Interviewer: The target is a response regulator transcription factor from Alphaproteobacteria, possibly a single domain.

Target sequence: MSVLSPSPSTIVLVEDDEAVRSALTFTLQLEGWTVIGLASGEALLEMALPAGPTCLVLDQLLEGISGLDALSALRERAVTAPAILITTHPPAAVRRRARSLGATLIEKPLLSDRLLATIRRDLAA

Starting minibinder: MEAIEELYRINMERAQAYAEILREFPDRSSPSVRRLHRILRILARVNMRLAQAFAEIRREARRRQ

In silico complex, binder last:
């Protein structure tokens, strides 16, 4: 790894609503990250993750498999990329499962800088 | 519902305009330019937070059907 290799870190965002996905993609791009936006958990499981530093941002409620189902499948493939789960009013079972899969859980609405700060921390580690 | 969609678009358009300015003036060597850059980033973030909120309201309304 070269100290002079300034490849931007990549955010893989999974969000099925096009308007929500567009707004989040723009927000993340403004911070300087490369963003790959996907409409489904299935699309996430079909892609090859980028080679450089990568953070996953997953909506839990998706039309197909859930964000945590997708993350679970990736963890079974030994994918260790940091993951952030975004969701509304998560029940205790969702909170426990996110913790067991090593995902940071952030509750909607995303009105604070918590998402951006978490991404920065995860990519710096 | 029509108002929610309009507010989403307005906030997206404003944020895009601020981001365009940030791209066109990337040099931050001047204190005045750094201050403008900070202000435009704050404004873009506020507009994006509002756009996200309006998009979620629309999505939740559709899911209630």
């Amino acid at each position: 790894m070269s100290v002079l290799s300034p490849s931007p870190s990549t955010i893989v965002l999974v969000e099925d609503d096009e308007a929500v996905r567009s707004a989040l993609t723009f927000t993340l791009q403004l911070e300087g990250w490369t963003v790959i936006g996907l409409a489904s958990g299935e699309a996430l499981l079909e892609m090859a993750l980028p080679a450089g530093p990568t953070c996953l941002v997953l909506d839990q409620l998706l039309e197909g498999i859930s964000g945590l189902d997708a993350l679970s499948a990736l963890r079974e493939r030994a994918v260790t990329a940091p993951a952030i789960l975004i969701t509304t009013h998560p029940p205790a079972a969702v909170r426990r499962r996110a913790r067991s899969l090593g995902a940071t859980l952030i509750e909607k609405p995303l009105l604070s800088d918590r998402l951006l700060a978490t991404i920065r921390r995860d990519l710096a580690a | 519902m029509e108002a929610i969609e309009e507010l989403y678009r307005i906030n997206m358009e404003r944020a895009q305009a601020y981001a365009e300015i940030l791209r066109e003036f990337p040099d931050r060597s001047s204190p005045s330019v750094r201050r403008l850059h900070r202000i435009l980033r704050i404004l873009a973030r506020v507009n994006m937070r509002l756009a996200q909120a309006f998009a979620e309201i629309r999505r939740e309304a559709r899911r209630r059907q």

Nothing here has been made or tested; all structures and outcomes are predictions.

What happens to binding with E to M at binder position 56?

Designer: It likely goes down, and the pose is uncertain. E56, on helix 2, packs against the target's V20 and forms a salt bridge with its K108. Uncharged methionine cannot keep that bridge, which may explain the loss.

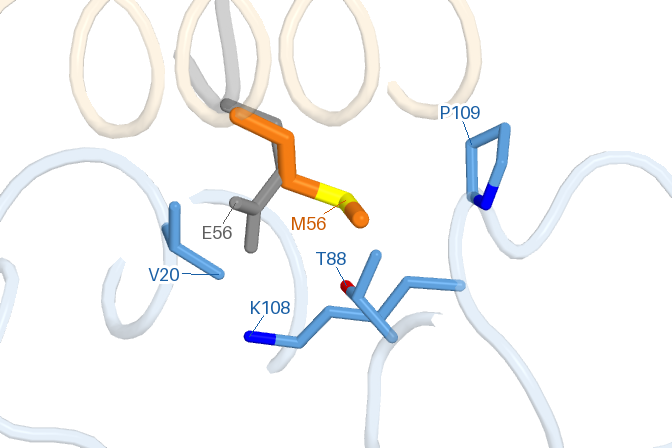
E to M at position 56 near target V20 and K108, with the old side chain gray, the new orange and target residues blue. In every panel, a dashed line is a polar contact in that particular model; the text goes by what most predictions agree on, which may be fewer bonds.

Interviewer: Is Y to L at position 8 a gain-of-affinity mutation?

Designer: No, predicted affinity falls, with no reliable pose. Y8, on helix 1, rests on target A19 and hydrogen-bonds to its backbone. Leucine lacks both the ring and the hydroxyl.

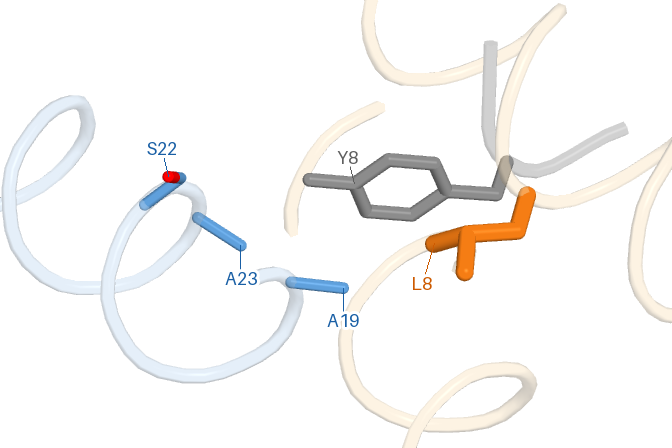
Y to L at position 8, near target A19, S22 and A23.

Interviewer: How would binding shift with A to Y at position 44?

Designer: It would likely weaken greatly. A44, on helix 2, only grazes target L30. Tyrosine may be too bulky here, though the mutant's placement is too doubtful to tell.

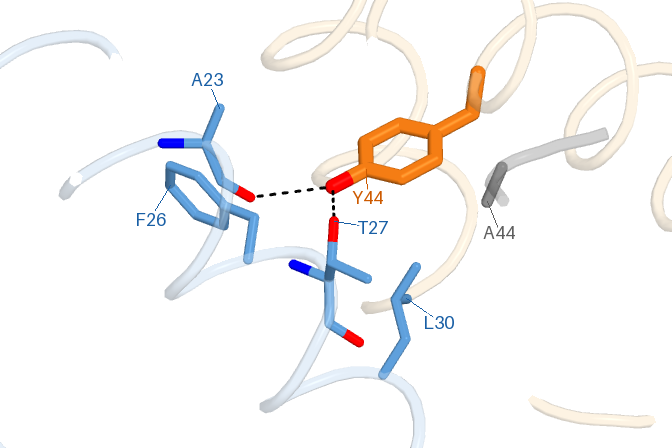
A to Y at position 44, near target F26, T27 and L30.

Interviewer: Is binding preserved with M to D at position 48 and R to Y at 59?

Designer: No, it is predicted to drop, and the pose is unclear. M48 lies against target A23 and F26, a nonpolar surface ill suited to aspartate. R59 forms salt bridges with target E15, D16 and D59, which tyrosine cannot. Either mutation could be responsible.

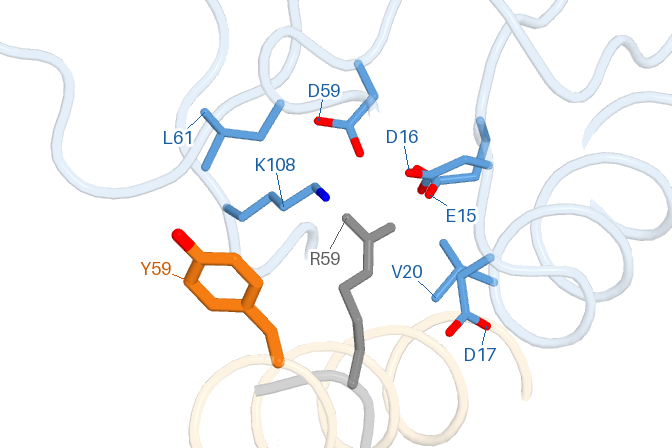
R to Y at position 59, overlaid on the earlier pose, near target E15, D16 and D59.

Interviewer: Do A to V at position 15 and R to W at 59 strengthen or weaken binding?

Designer: They are predicted to weaken it sharply, leaving no dependable pose. Valine could crowd target F26, which A15 already touches, while tryptophan removes the positive charge facing the acidic cluster. Their effects cannot be separated.

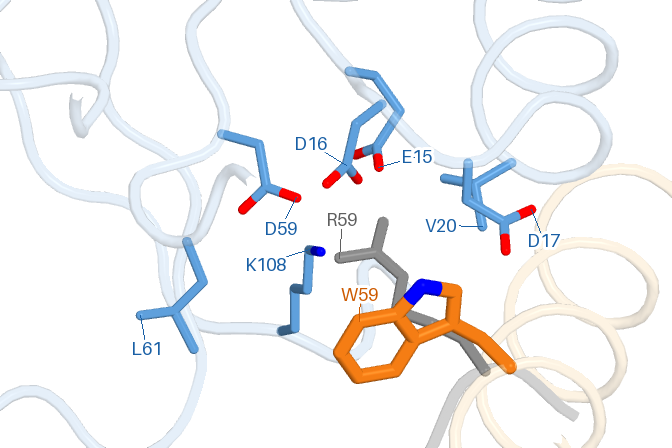
R to W at position 59, overlaid on the earlier pose, near target E15, D16 and D59.

Interviewer: Is Y to F at position 8 with E to Q at 56 deleterious?

Designer: Yes, as modelled, and the pose is again doubtful. Both keep roughly their shape, but phenylalanine cannot hydrogen-bond to target A19, nor glutamine form a salt bridge with target K108. Either loss may matter.

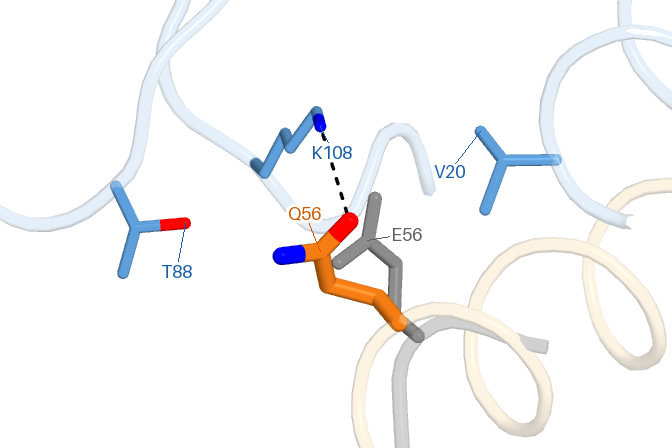
E to Q at position 56, near target V20 and K108.

Interviewer: What happens with R to H at position 41 and Q to I at 52?

Designer: Binding likely goes up a great deal, and this mutant becomes the working design. R41 hydrogen-bonds to the backbone of target L30; H41 instead packs on L30 and hydrogen-bonds to target E31. I52 gives up glutamine's hydrogen bond to target T27 but stays against target A23 and L24, plausibly a better home for a nonpolar side chain. Binder R63 also reaches target L61. Neither mutation can be credited alone.

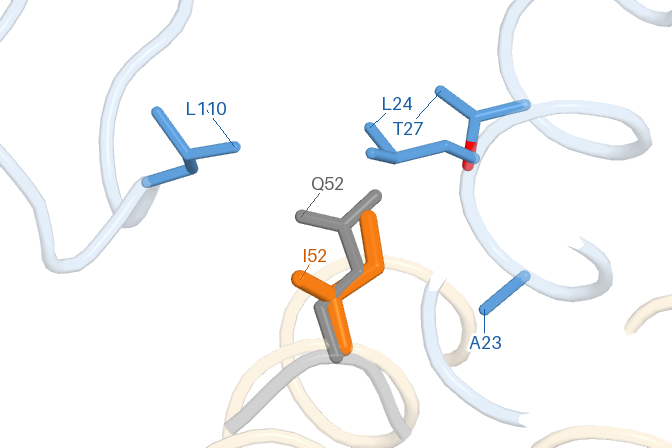
Q to I at position 52, near target A23, L24 and T27.

Interviewer: Do A to I at position 51 and A to S at 53 raise affinity?

Designer: No, computed affinity falls steeply. A51 only brushes target A23, whereas isoleucine presses on target A19, V20 and A23. Position 53 moves from grazing target L111 to grazing P109. The pose shifts, and despite new contacts elsewhere, binder Y8 loses its hydrogen bond and Q16 and M48 leave target F26. The added bulk may displace the binder.

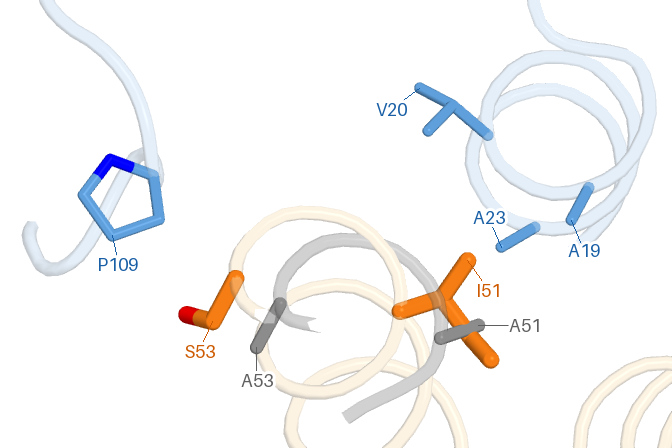
A to I at position 51 and A to S at 53, with the old binder overlaid on the new pose, near target A19, V20, A23 and P109.

Interviewer: How would binding shift with A to E at position 19 and R to D at 45?

Designer: It would likely weaken greatly. Binder E19 sits more closely on target F26 and L30 than alanine does. But R45 forms salt bridges with target E31 and D113 and packs on L116, while D45 holds no lasting contact. Charge reversal beside those acids is a plausible cause, though it is not isolated.

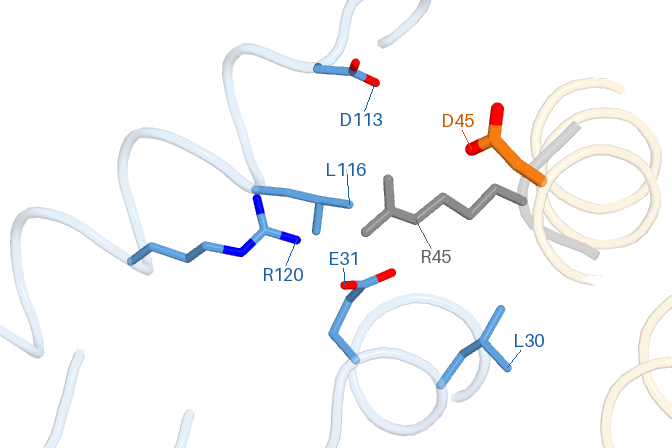
R to D at position 45, near target E31, D113 and L116.

Interviewer: Is binding preserved with E to Q at position 56 alone?

Designer: No, it is predicted to drop. Glutamine still touches target V20 but loses K108. Elsewhere, binder R59 gains a hydrogen bond to the backbone of target L61, and R49 stops packing on target S112. Together with the methionine result, this suggests the salt bridge outweighs any repulsion from target E15.

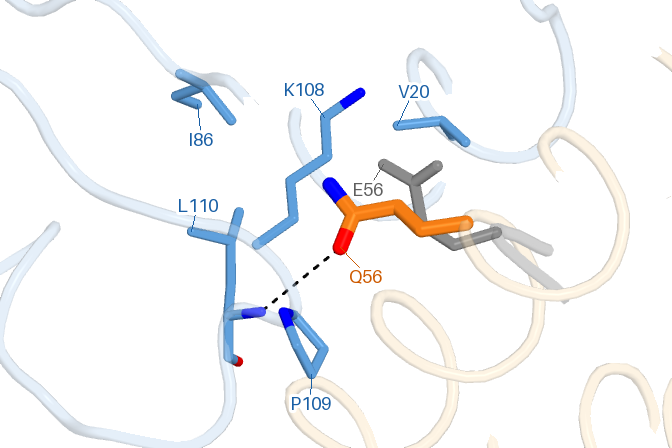
E to Q at position 56, near target V20 and K108.

Interviewer: Do Q to I at position 16 and A to W at 51 strengthen or weaken binding?

Designer: They are predicted to weaken it severely, with no trustworthy pose. Q16 lies against target F26, and branched isoleucine may fit differently. Tryptophan adds considerable bulk beside target A23. Crowding would fit both mutants at 51, but each carries a second mutation.

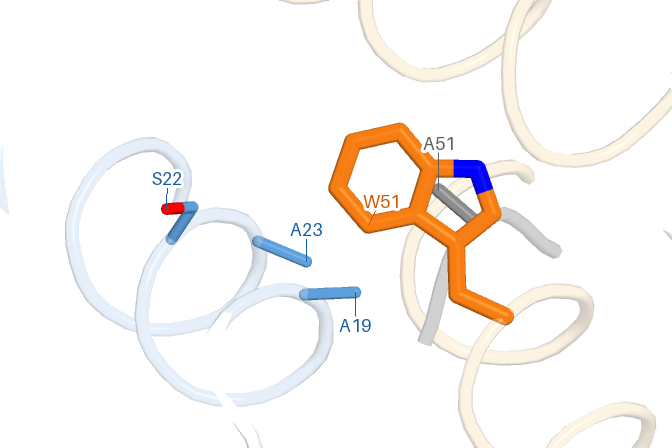
A to W at position 51, near target A19, S22 and A23.

Interviewer: Is A to R at position 19 deleterious?

Designer: No, it is predicted to help, and it joins the working design. Arginine's long side chain lies against target F26 and L30, which alanine scarcely reaches. Glutamate also reaches both, so charge may matter as well as packing, although no salt bridge appears.

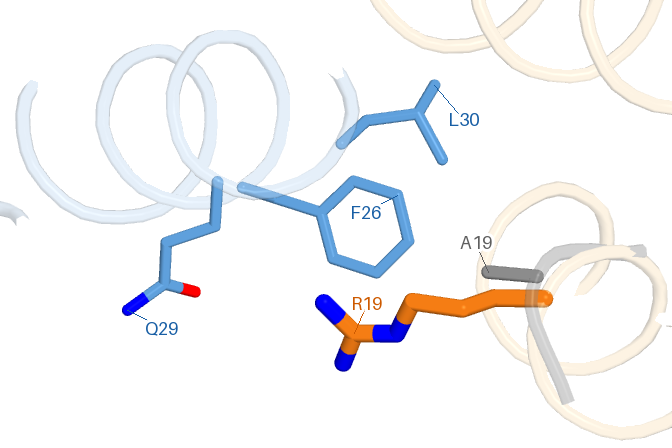
A to R at position 19, near target F26, Q29 and L30.

Interviewer: What happens with A to W at position 15 and R to E at 19?

Designer: Binding likely goes down sharply. W15 touches target A23 as well as F26, while E19 keeps F26 but loses L30. The pose moves: binder Y8 switches its hydrogen bond from target A19 to D17, and M12 slides from target S22 and A23 onto A19. Tryptophan's size or the charge reversal could be responsible.

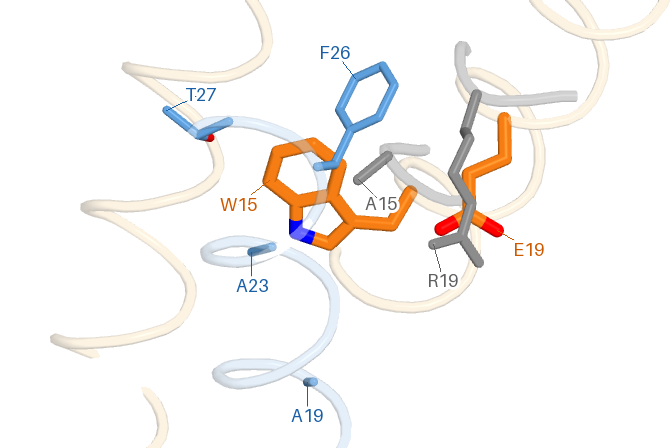
A to W at position 15 and R to E at 19, with the old binder overlaid on the new pose, near target A23 and F26.

Interviewer: Is R to A at position 63 a gain-of-affinity mutation?

Designer: No, predicted affinity is about unchanged, so R63 stays. Alanine loses the contact with target L61, suggesting that this packing near the binder's end contributes little.

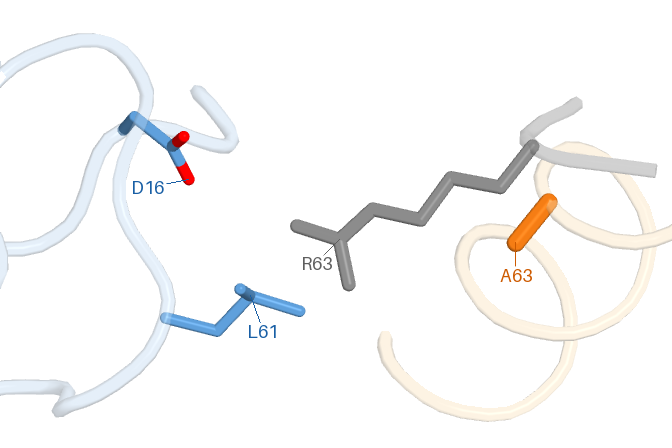
R to A at position 63, near target D16 and L61.

Interviewer: How would binding shift with R to D at position 49 and R to K at 59?

Designer: It would probably strengthen, and both enter the working design. Position 49 gives up a salt bridge with target D113 and packing on L111, but aspartate hydrogen-bonds to the side chain and backbone of target S112. K59 keeps arginine's salt bridges to the acidic cluster. Binder R45 adds contacts with target L30 and S112, and R63 pairs with target D16, while M48 leaves target T27. The new hydrogen bonds may help, but neither mutation is isolated.

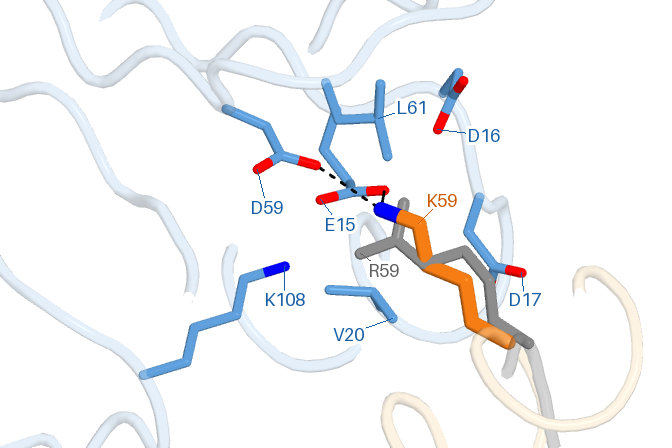
R to K at position 59, near target E15, D16 and D59.

Interviewer: Is binding preserved with M to L at position 12 and L to M at 22?

Designer: Yes, essentially preserved in the prediction, and neither is kept. Position 12 trades target S22 and A23 for F26, while binder M22 just brushes target L30, where leucine has no stable contact. These similar nonpolar side chains seem tolerated together.

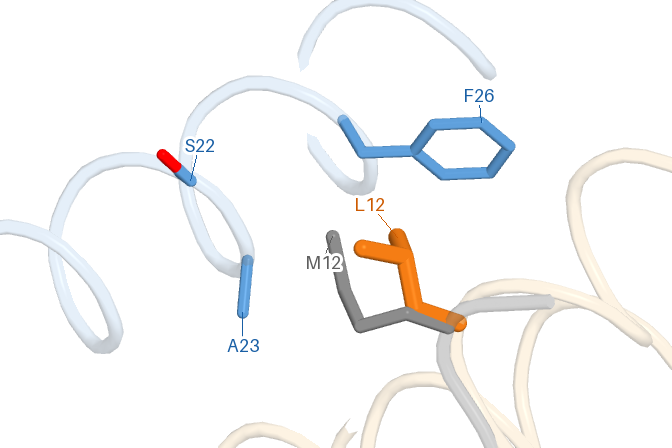
M to L at position 12, near target S22, A23 and F26.

Interviewer: Does A to Q at position 53 strengthen or weaken binding?

Designer: Neither; predicted binding stays about the same, so alanine remains. Glutamine adds a hydrogen bond to the backbone of target L110, where alanine has no persistent contact. That bond may merely replace one with water.

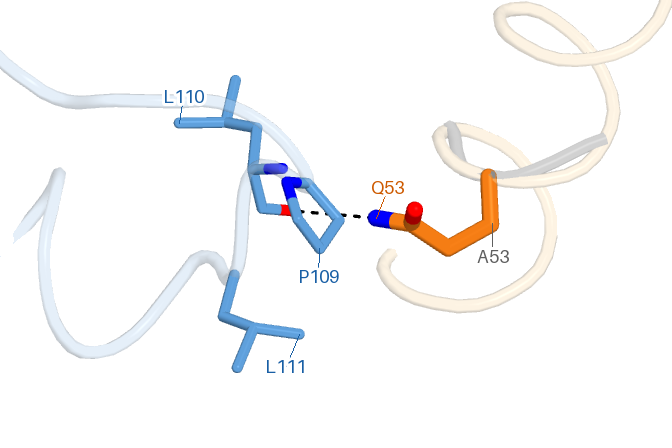
A to Q at position 53, near target P109, L110 and L111.

Interviewer: Which design comes out best overall?

Designer: The one carrying R19, H41, D49, I52 and K59. It is predicted to bind far better than the start, with a confidently modelled interface.

Final sequence: MEAIEELYRINMERAQAYREILREFPDRSSPSVRRLHRILHILARVNMDLAIAFAEIRKEARRRQ

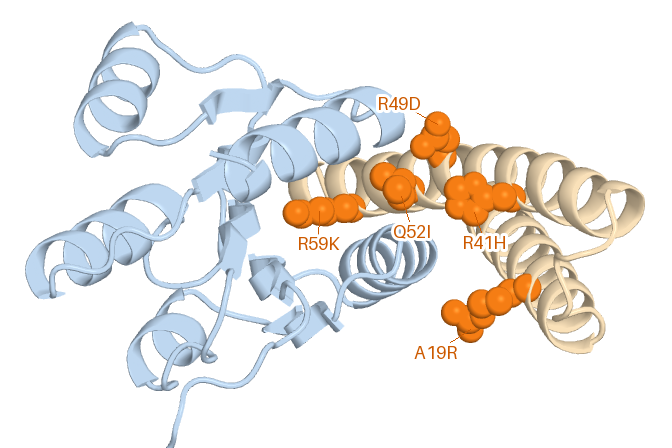
The final complex, with the target pale blue, the binder pale orange and the side chains that differ from the start as orange spheres.

Interviewer: What does this target want from a binder?

Designer: The predictions favor nonpolar packing flanked by matched charges. Binder M12, A15, Q16, R19, M48, I52 and A55 cover the target helix running from A19 to F26, with Y8 hydrogen-bonding to its backbone. They favor positive side chains at 45, facing target E31 and D113, and at 59, facing target E15, D16 and D59, with glutamate at 56 for target K108. H41 and D49 supply hydrogen bonds to target E31 and S112, though each arrives with a partner mutation.

They disfavor replacing Y8, neutralizing E56 and adding bulk at 44. Less certainly, because the mutations come in pairs, they disfavor larger residues at 15 and 51, acids at 19, 45 and 48, and aromatics at 59.